Designing a nanobody against a SpoIIAA-like protein from Pontibacter

The surface covered by the nanobody in this tutorial belongs to a SpoIIAA-like protein from Pontibacter. It spans helices and a neighboring strand, and mixes hydrophobic side chains with charged and polar ones.

Target sequence: MVTPIPAATHDTPMREFKSATGKTYLTISHDKKNRWIYNNWTGYVSTDNVKVGSTSFLEVLQQTGCAFTLIDNRELVGPWDQSLEWIKNEWVPAAKKVGLRFYAHVVNKDTFAEAAALQMQDFVKGEFEMRVFYSMPDAQEWLQQQMSVPI

Starting nanobody sequence: QVQLQESGGGLVQAGGSLTLSCAVSGLVNKIILTGWFRQAPGKEREFVAAIRSIFGETYYTDSVKGRFTISRDNAKNTVFLQMNSLKPEDTAVYYCAAAKNGEGDDYDLESGYDYWGQGTQVTVSS

This is the structural model for those sequences.
Amino acid sequence: MVTPIPAATHDTPMREFKSATGKTYLTISHDKKNRWIYNNWTGYVSTDNVKVGSTSFLEVLQQTGCAFTLIDNRELVGPWDQSLEWIKNEWVPAAKKVGLRFYAHVVNKDTFAEAAALQMQDFVKGEFEMRVFYSMPDAQEWLQQQMSVPI
Amino acid sequence: QVQLQESGGGLVQAGGSLTLSCAVSGLVNKIILTGWFRQAPGKEREFVAAIRSIFGETYYTDSVKGRFTISRDNAKNTVFLQMNSLKPEDTAVYYCAAAKNGEGDDYDLESGYDYWGQGTQVTVSS
């Protein structure tokens, strides 16, 4: 029986980002079956890591034309709120311009990652649809529902 | 289908300046990276400079840092290479290149680019 796995074993990531110590902090995958771009952030990240990875994520959206995204921050450790000013002023306008429409953001409750995600959700209002989730199935279901809505 | 046309090459004295232009046409909306490479006689083609499309981040080979500036005019779909303080060692054919399918982190590799111009000659005399 083949077990469905979120991109790591059957769909190699399009991009992999490693810290100076060689530890992977971000993978970006095009989940062609589910038709979204999947980001998996892991471990501690610097503001520079966020900038490098998030820029490449936009390039992937530009290259694929995909408007549906799933951001998995359940393995992200520590705060990323020092990146929020750059995200608000630079990344969000660029994401809208390259055609991002749906941004499902998965975190664990009561974490620094959750706190930053809720701040981001507030300032992206009116730019694209961002929604914070506490489970992968809920986020995936939401994205699937958005794909079923006629334009 | 992207087409690249270089211009602005020529003969210049050492210490002088030139601006190269690369006009990009066709399906330009998907280009993530535009760069310049050069090939001196008898040498392999080498990376000079590149610029990313989304935020305009720039990269330079060490020998041109502080002397060359790459820039972009999105309204005209044109990428420029401003070359100052030119040296005889800068003499080469300069090629514009564009990446549609690359990963962006291979900005200094020829394999990271999908489209190439025909080149423009730059000659720096003593």

Every structure and binding effect described here is computed, not measured. Residues are numbered sequentially along each chain, without an antibody numbering scheme. Each round makes replacements in the best binder so far, called the template.

Q: What do Leu33Ile, Phe55Leu and Glu103Tyr, one in each binding loop, do to the starting design?

A: The variant is expected to be a weaker binder. In the template, Phe55 lies against the target's Thr55, Leu58, Trp86, Glu90, Trp91 and Ala94, a largely hydrophobic patch. Binder Glu103 rests on target Arg15, while Leu33 has no steady partner. The variant cannot be placed reliably, so its contacts offer no explanation.

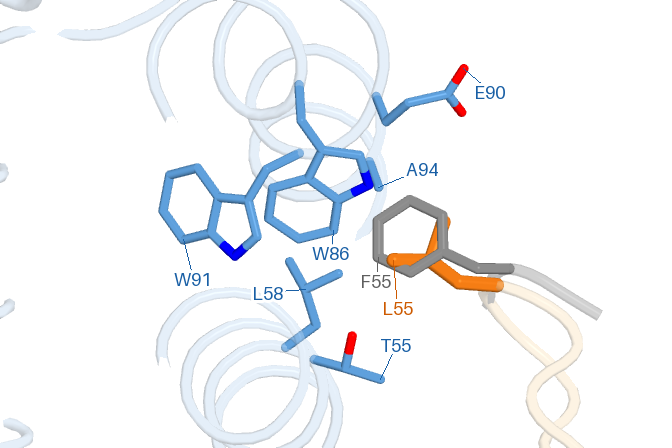
Phe55Leu near target Trp86 and Trp91, with the old side chain gray, the new one orange and target residues blue. In every panel, a dashed line is a polar contact in that particular model; the discussion ignores those that don't recur across predictions.

Q: How does the binder respond to Ile32Val, Arg52Gln and Phe55Pro?

A: It is predicted to bind far more weakly, and its position becomes uncertain. Glutamine cannot reproduce Arg52's salt bridge to target Glu59, valine has less reach than Ile32 toward target Glu59 and Gln63, and proline removes an aromatic ring while constraining the backbone. Any of these could contribute.

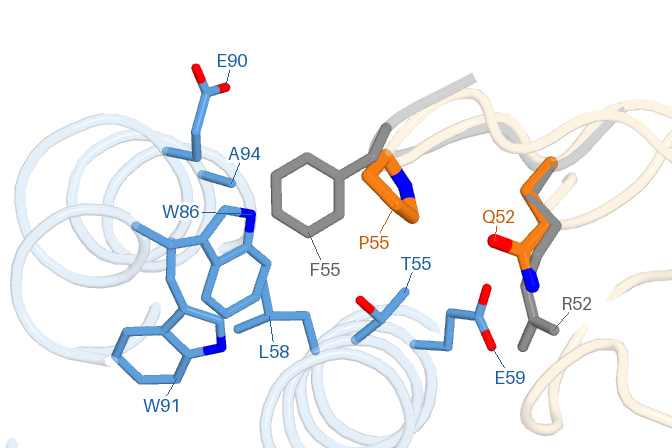
Phe55Pro and Arg52Gln, laid onto the template's pose, near target Glu59, Trp86 and Trp91.

Q: What follows from Asn29Arg, Ile32Thr and Gly104Arg?

A: These replacements are predicted to destabilize the complex greatly. The template's Asn29 has a backbone hydrogen bond with target Gln62, its Ile32 touches target Glu59 and Gln63, and its Gly104 has no lasting contact. Added bulk and charge, or lost hydrophobic surface, may be responsible, but no dependable pose emerges to distinguish them.

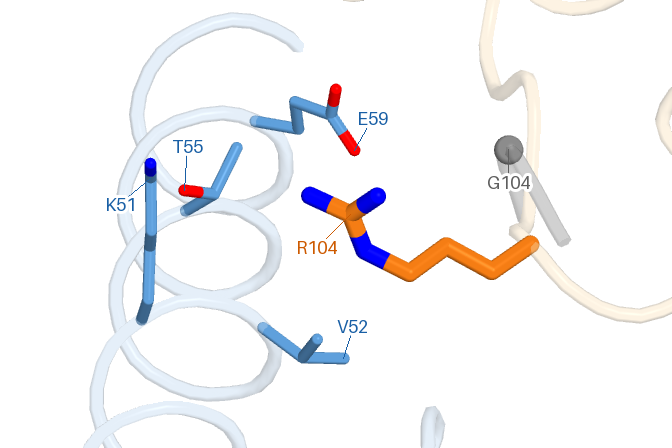
Gly104Arg, laid onto the template's pose, near target Lys51, Val52, Thr55 and Glu59.

Q: What about Phe55Leu, Glu57Leu and Glu103Tyr together?

A: This design is predicted to bind far more tightly and becomes the template. Leu55 keeps the phenylalanine's target partners except Leu58. Leu57 reaches target Thr55, where glutamate had no steady contact, and Tyr103 touches target Val60 and Gln63 as well as Arg15. Elsewhere, binder Arg52, Ile54 and Gly104 gain contacts with target Thr55, Gln62 and Glu59 respectively, while binder Asn29 and Ile32 lose theirs.

The first round also includes Phe55Leu and Glu103Tyr, so the difference lies in adding Leu57, keeping Leu33, or both. Plausibly, leucine suits the helix surface better than a charged glutamate, which is costly to shield from water.

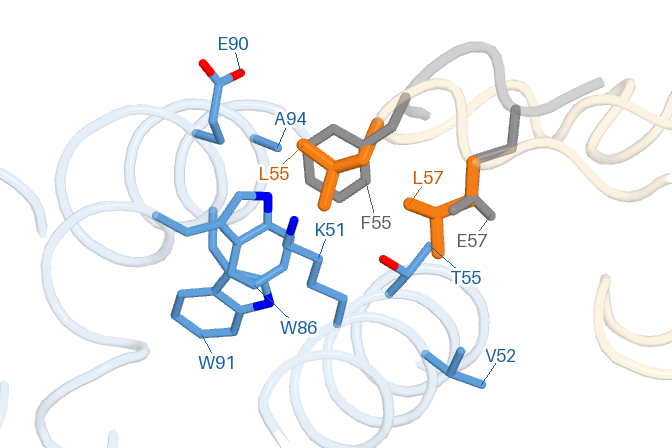
Phe55Leu and Glu57Leu with target Val52, Thr55, Trp86 and Trp91.

Q: Where do Ser53Trp, Gly102Leu and Gly104Asn take the design?

A: The result is expected to be a stronger binder, and all three are carried forward. Gly102 only grazes target Gln63, whereas Leu102 makes a backbone hydrogen bond with target Arg15. Asn104 gives up the glycine's backbone bond to target Glu59 and brushes Glu16. Binder position 53 stays out of steady contact.

Binder Asn101 gains a hydrogen bond to target Arg15, and binder Ile32 and Leu57 meet target Glu59 and Lys51 respectively. Binder Asp105 loses a salt bridge to target Arg15, and binder Arg52 leaves target Thr55. Replacing flexible glycines may settle CDR3 against the strand, though no replacement is tested alone.

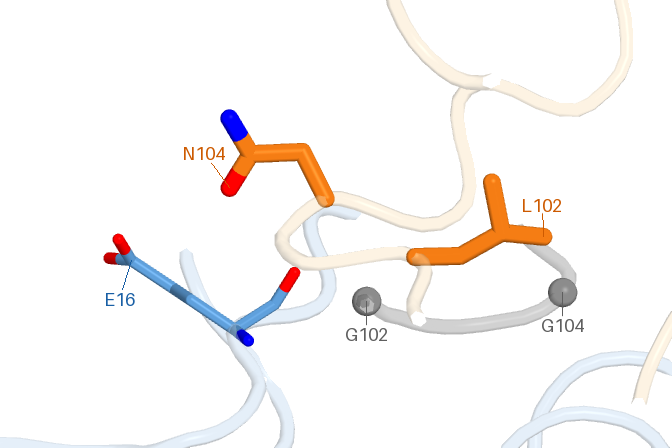
Gly102Leu and Gly104Asn near target Glu16, with the old binder laid onto the new pose.

Q: What is the effect of Ile31Thr, in CDR1?

A: It is predicted to stabilize the complex and joins the template. Neither side chain touches the target steadily. Binder Asn101 now also leans on target Arg15, and binder Ile54 loses contact with target Thr55. These shifts do not clearly explain the gain, which may be indirect.

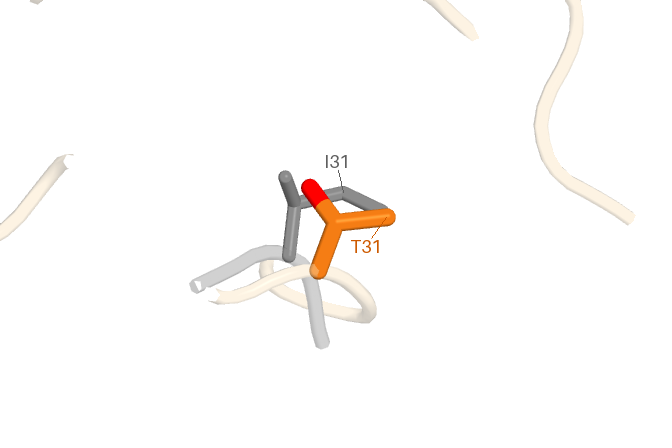
Ile31Thr, with no target residue close enough to be drawn.

Q: How do Arg52Leu, Ile54Arg and Gly112Asp fare?

A: The variant is expected to be a much weaker binder, with no reliable placement. Leucine cannot form Arg52's salt bridge to target Glu59, and arginine brings a charge where Ile54 nestles against target Leu58, Glu59 and Gln62. Both are plausible causes, although Gly112Asp, at a position without steady contact, cannot be excluded.

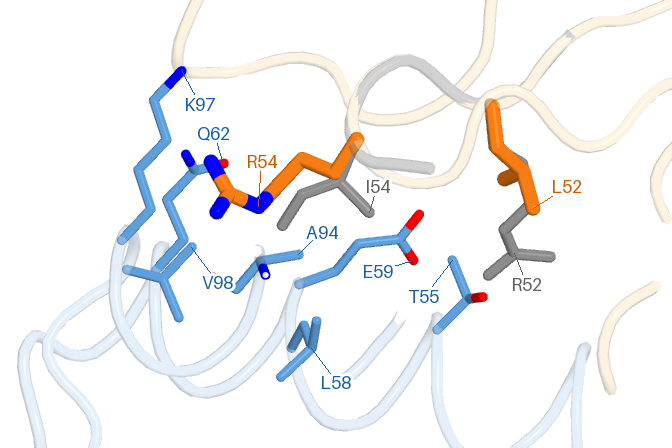
Ile54Arg and Arg52Leu, laid onto the template's pose, near target Leu58, Glu59 and Gln62.

Q: What happens with Ile32Val, Asn104Arg and Ser111Thr?

A: The design is predicted to bind more weakly. Val32 retains the contact with target Glu59, Arg104 skims target Glu16 but no longer Phe17, and binder position 111 remains unengaged. Although binder Asp106 gains target Phe17, Asn101 stops packing against target Arg15, and Tyr103 loses target Met14 and a hydrogen bond to Glu16. A looser fit along the strand may account for the result.

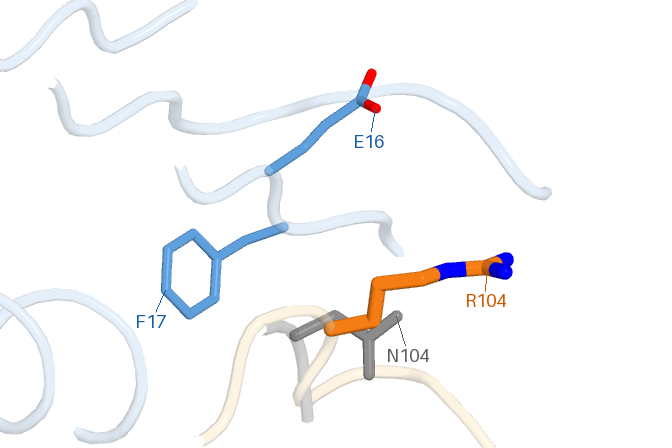
Asn104Arg beside target Glu16 and Phe17.

Q: What do Arg52His, Asn101Trp and Ser111Arg bring?

A: They are predicted to destabilize the complex severely, leaving its geometry unresolved. Histidine, shorter and mostly neutral, is an unlikely substitute in Arg52's salt bridge to target Glu59. Tryptophan may not fit where Asn101 touches and hydrogen-bonds to target Arg15. Ser111 has no steady partner, but its replacement may matter too.

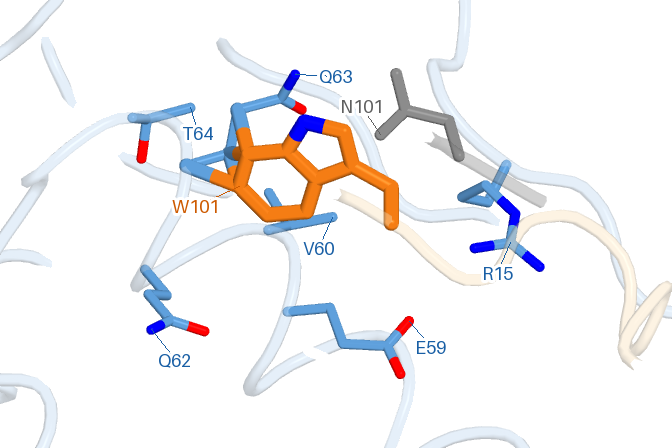
Asn101Trp with target Arg15, Glu59, Val60 and Gln63.

Q: How does Leu55Arg alone affect the complex?

A: The nanobody is predicted to bind far more weakly. Its Leu55 sits against target Thr55, Trp86, Glu90, Trp91 and Ala94, whereas the arginine variant finds no trustworthy pose. Despite the nearby glutamate, this tryptophan-lined patch probably cannot accommodate a long, charged side chain.

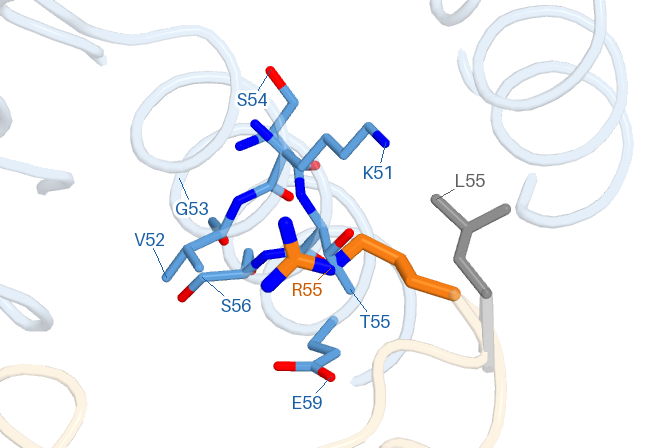
Leu55Arg, laid onto the template's pose, near target Lys51, Val52, Thr55 and Glu59.

Q: And Ile54Ala, at the neighboring position?

A: This variant is expected to be a weaker binder. Alanine keeps target Glu59 but loses Leu58 and Gln62, and binder Leu55 slips from target Glu90 and Ala94. Isoleucine's bulk appears both to cover the helix and to position its neighbor.

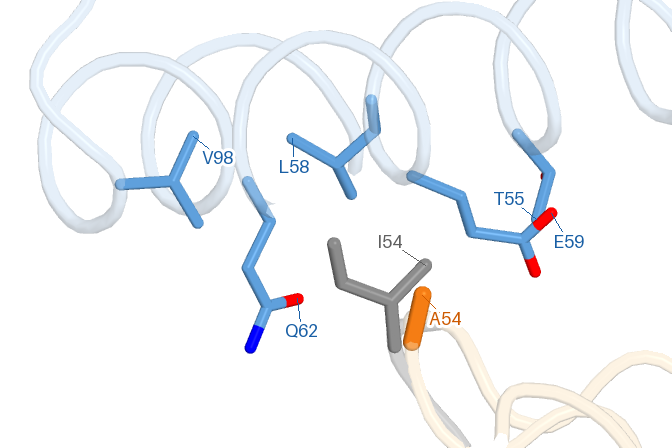
Ile54Ala with target Leu58, Glu59 and Gln62.

Q: What comes of Asp105Asn, in CDR3?

A: Predicted binding is essentially unchanged, and the template keeps Asp105. Both side chains lie against target Phe17 and Val52. Their shapes are similar, which suggests that the negative charge matters little here.

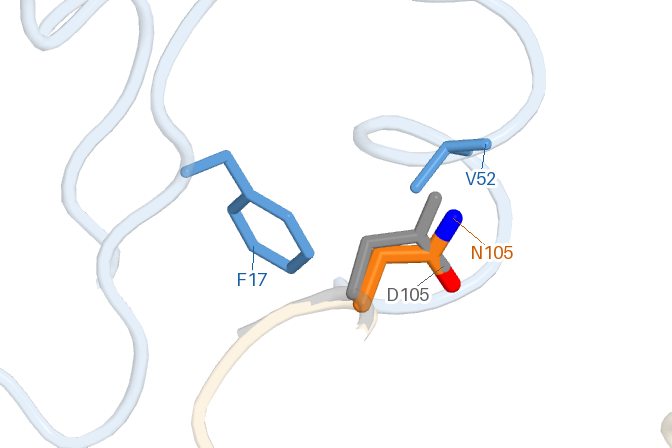
Asp105Asn beside target Phe17 and Val52.

Q: What does Ser111Val do?

A: It is predicted to destabilize the complex greatly. Neither residue contacts the target steadily, yet binder Tyr103 loses its packing against target Arg15 and Glu16, along with a hydrogen bond to Glu16. Exchanging a small polar side chain for a branched hydrophobic one may reshape CDR3 and so disturb the interface from a distance.

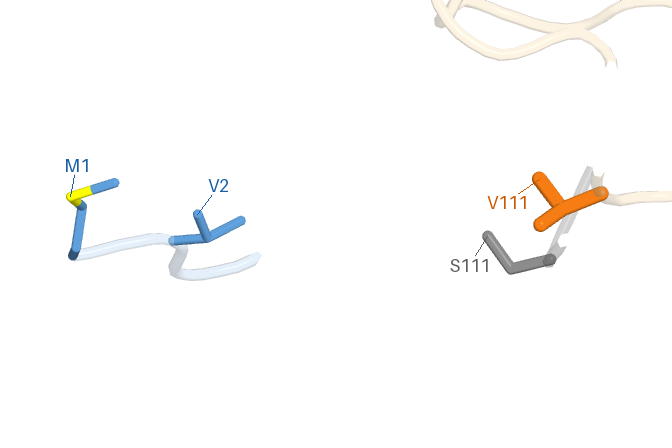
Ser111Val with target Met1 and Val2.

Q: How does Tyr103His compare with the template?

A: It is predicted to bind more weakly. Tyrosine lies along target Met14, Arg15 and Glu16, hydrogen-bonding to Glu16 both backbone to backbone and through a side chain. Histidine keeps target Met14 and Arg15 and bonds to the Met14 backbone, but lets go of Glu16, whose backbone now pairs with binder Asn104.

Binder Leu55, Leu57 and Leu102 also lose target Glu90, Val52 and Arg15 respectively. The smaller ring seems to support a less complete fit.

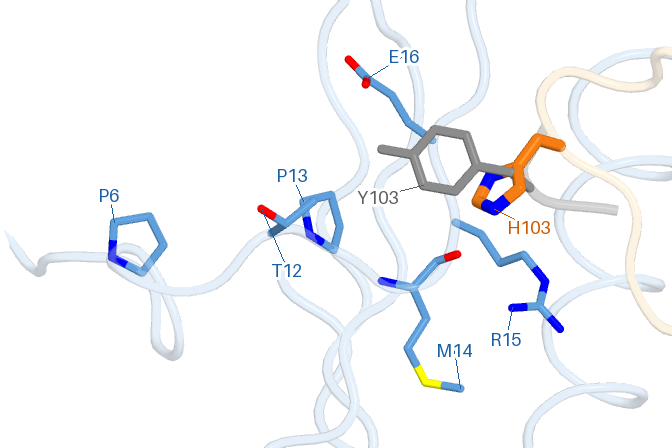
Tyr103His alongside target Met14, Arg15 and Glu16.

Q: What is the outcome of Arg52Gln by itself?

A: The variant is expected to be a far weaker binder. The salt bridge to target Glu59 becomes a hydrogen bond, and binder Leu55 loses target Glu90, Trp91 and Ala94. This round isolates the arginine, and suggests that its charge and reach also help hold CDR2 against the hydrophobic patch.

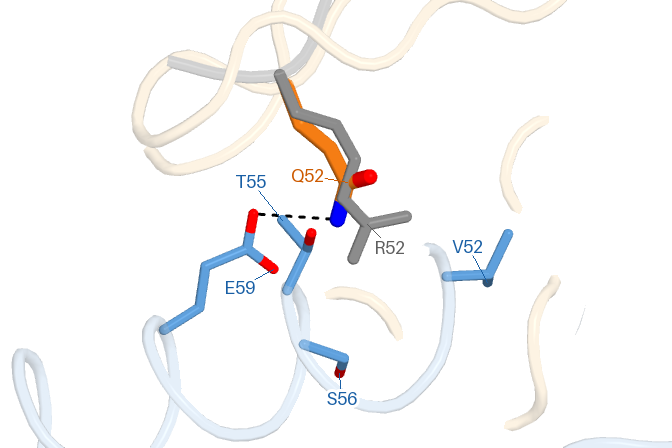
Arg52Gln near target Thr55, Ser56 and Glu59.

Q: What happens with Tyr103Arg?

A: The replacement is predicted to destabilize the complex. Arginine preserves the backbone pairing with target Glu16, but not tyrosine's additional hydrogen bond or its packing along target Met14, Arg15 and Glu16. As with histidine, keeping only part of tyrosine's role appears insufficient.

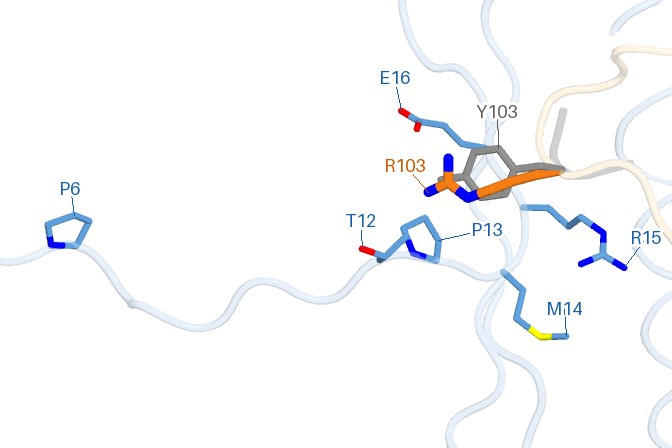
Tyr103Arg alongside target Met14, Arg15 and Glu16.

Q: How does the design respond to Leu102Asn?

A: It is predicted to bind much more weakly. The backbone hydrogen bond with target Arg15 fades to a glancing touch, binder Asn101 stops packing against that arginine, and binder Leu55 loses target Glu90. Since the lost bond involves backbone, leucine may act by favoring a suitable loop shape.

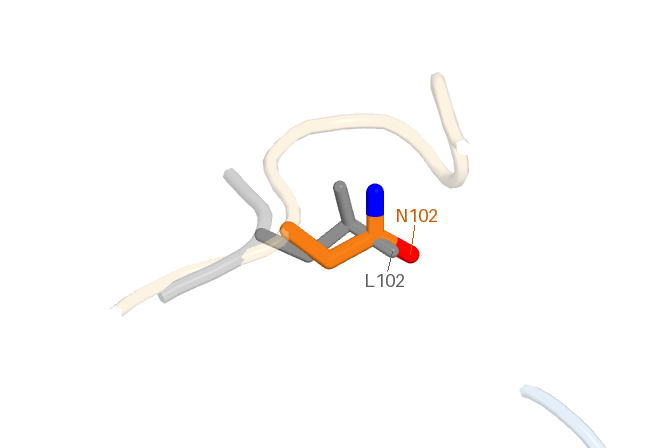
Leu102Asn, with no target residue near enough to be shown.

Q: What results from Ile54Trp, Leu55Asn and Leu57Phe?

A: The design is expected to be a much weaker binder, and its placement is uncertain. In the template, these aliphatic side chains cover the target's helices, with Leu57 on target Lys51, Val52 and Thr55. Larger rings may crowd that surface and polar asparagine may suit the tryptophan patch poorly, but their effects cannot be separated.

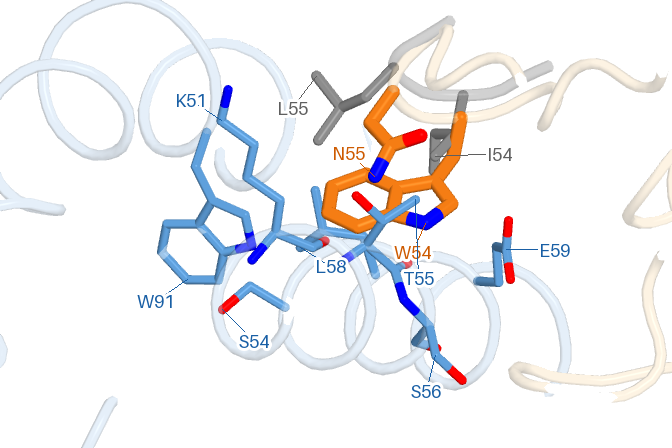
Ile54Trp and Leu55Asn, laid onto the template's pose, near target Thr55, Leu58, Glu59 and Trp91.

The best design overall is the template from the sixth round, carrying Ile31Thr, Ser53Trp, Phe55Leu, Glu57Leu, Gly102Leu, Glu103Tyr and Gly104Asn. It is predicted to bind far more tightly than the starting nanobody, and its interface is modelled with confidence.

Final sequence: QVQLQESGGGLVQAGGSLTLSCAVSGLVNKTILTGWFRQAPGKEREFVAAIRWILGLTYYTDSVKGRFTISRDNAKNTVFLQMNSLKPEDTAVYYCAAAKNLYNDDYDLESGYDYWGQGTQVTVSS

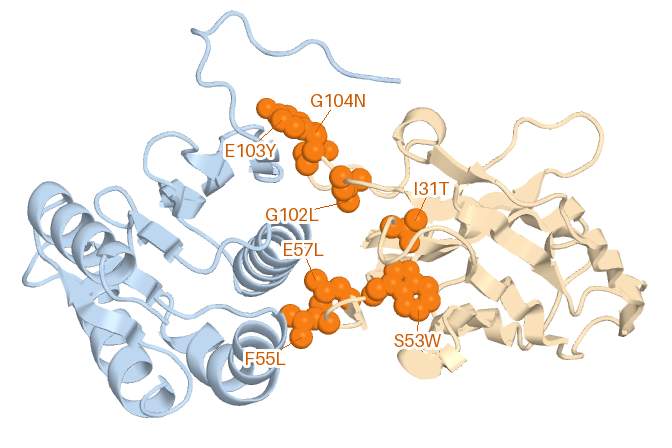
The whole final complex, with the target pale blue, the binder pale orange and side chains that differ from the start as orange spheres.

On the target's helices, the predictions favor a salt bridge beside medium-sized hydrophobic side chains. Binder Arg52 pairs with target Glu59, which binder Ile32 also touches. Binder Ile54 covers target Leu58 and Gln62, Leu55 occupies the patch at target Trp86 and Trp91, and Leu57 lies over target Lys51, Val52 and Thr55.

Along the strand, they favor a CDR3 with a small hydrogen-bonding Asn101 and a leucine at 102, both engaging target Arg15, and a tyrosine at 103 spanning target Met14 to Glu16. Binder position 105 accepts aspartate or asparagine. Away from direct contact, threonine is preferred to isoleucine at binder position 31, and serine to valine at 111.

The predictions argue against neutralizing the binder's Arg52, shrinking Ile54 to alanine, putting arginine at 55 or asparagine at 102, and exchanging Tyr103 for histidine or arginine.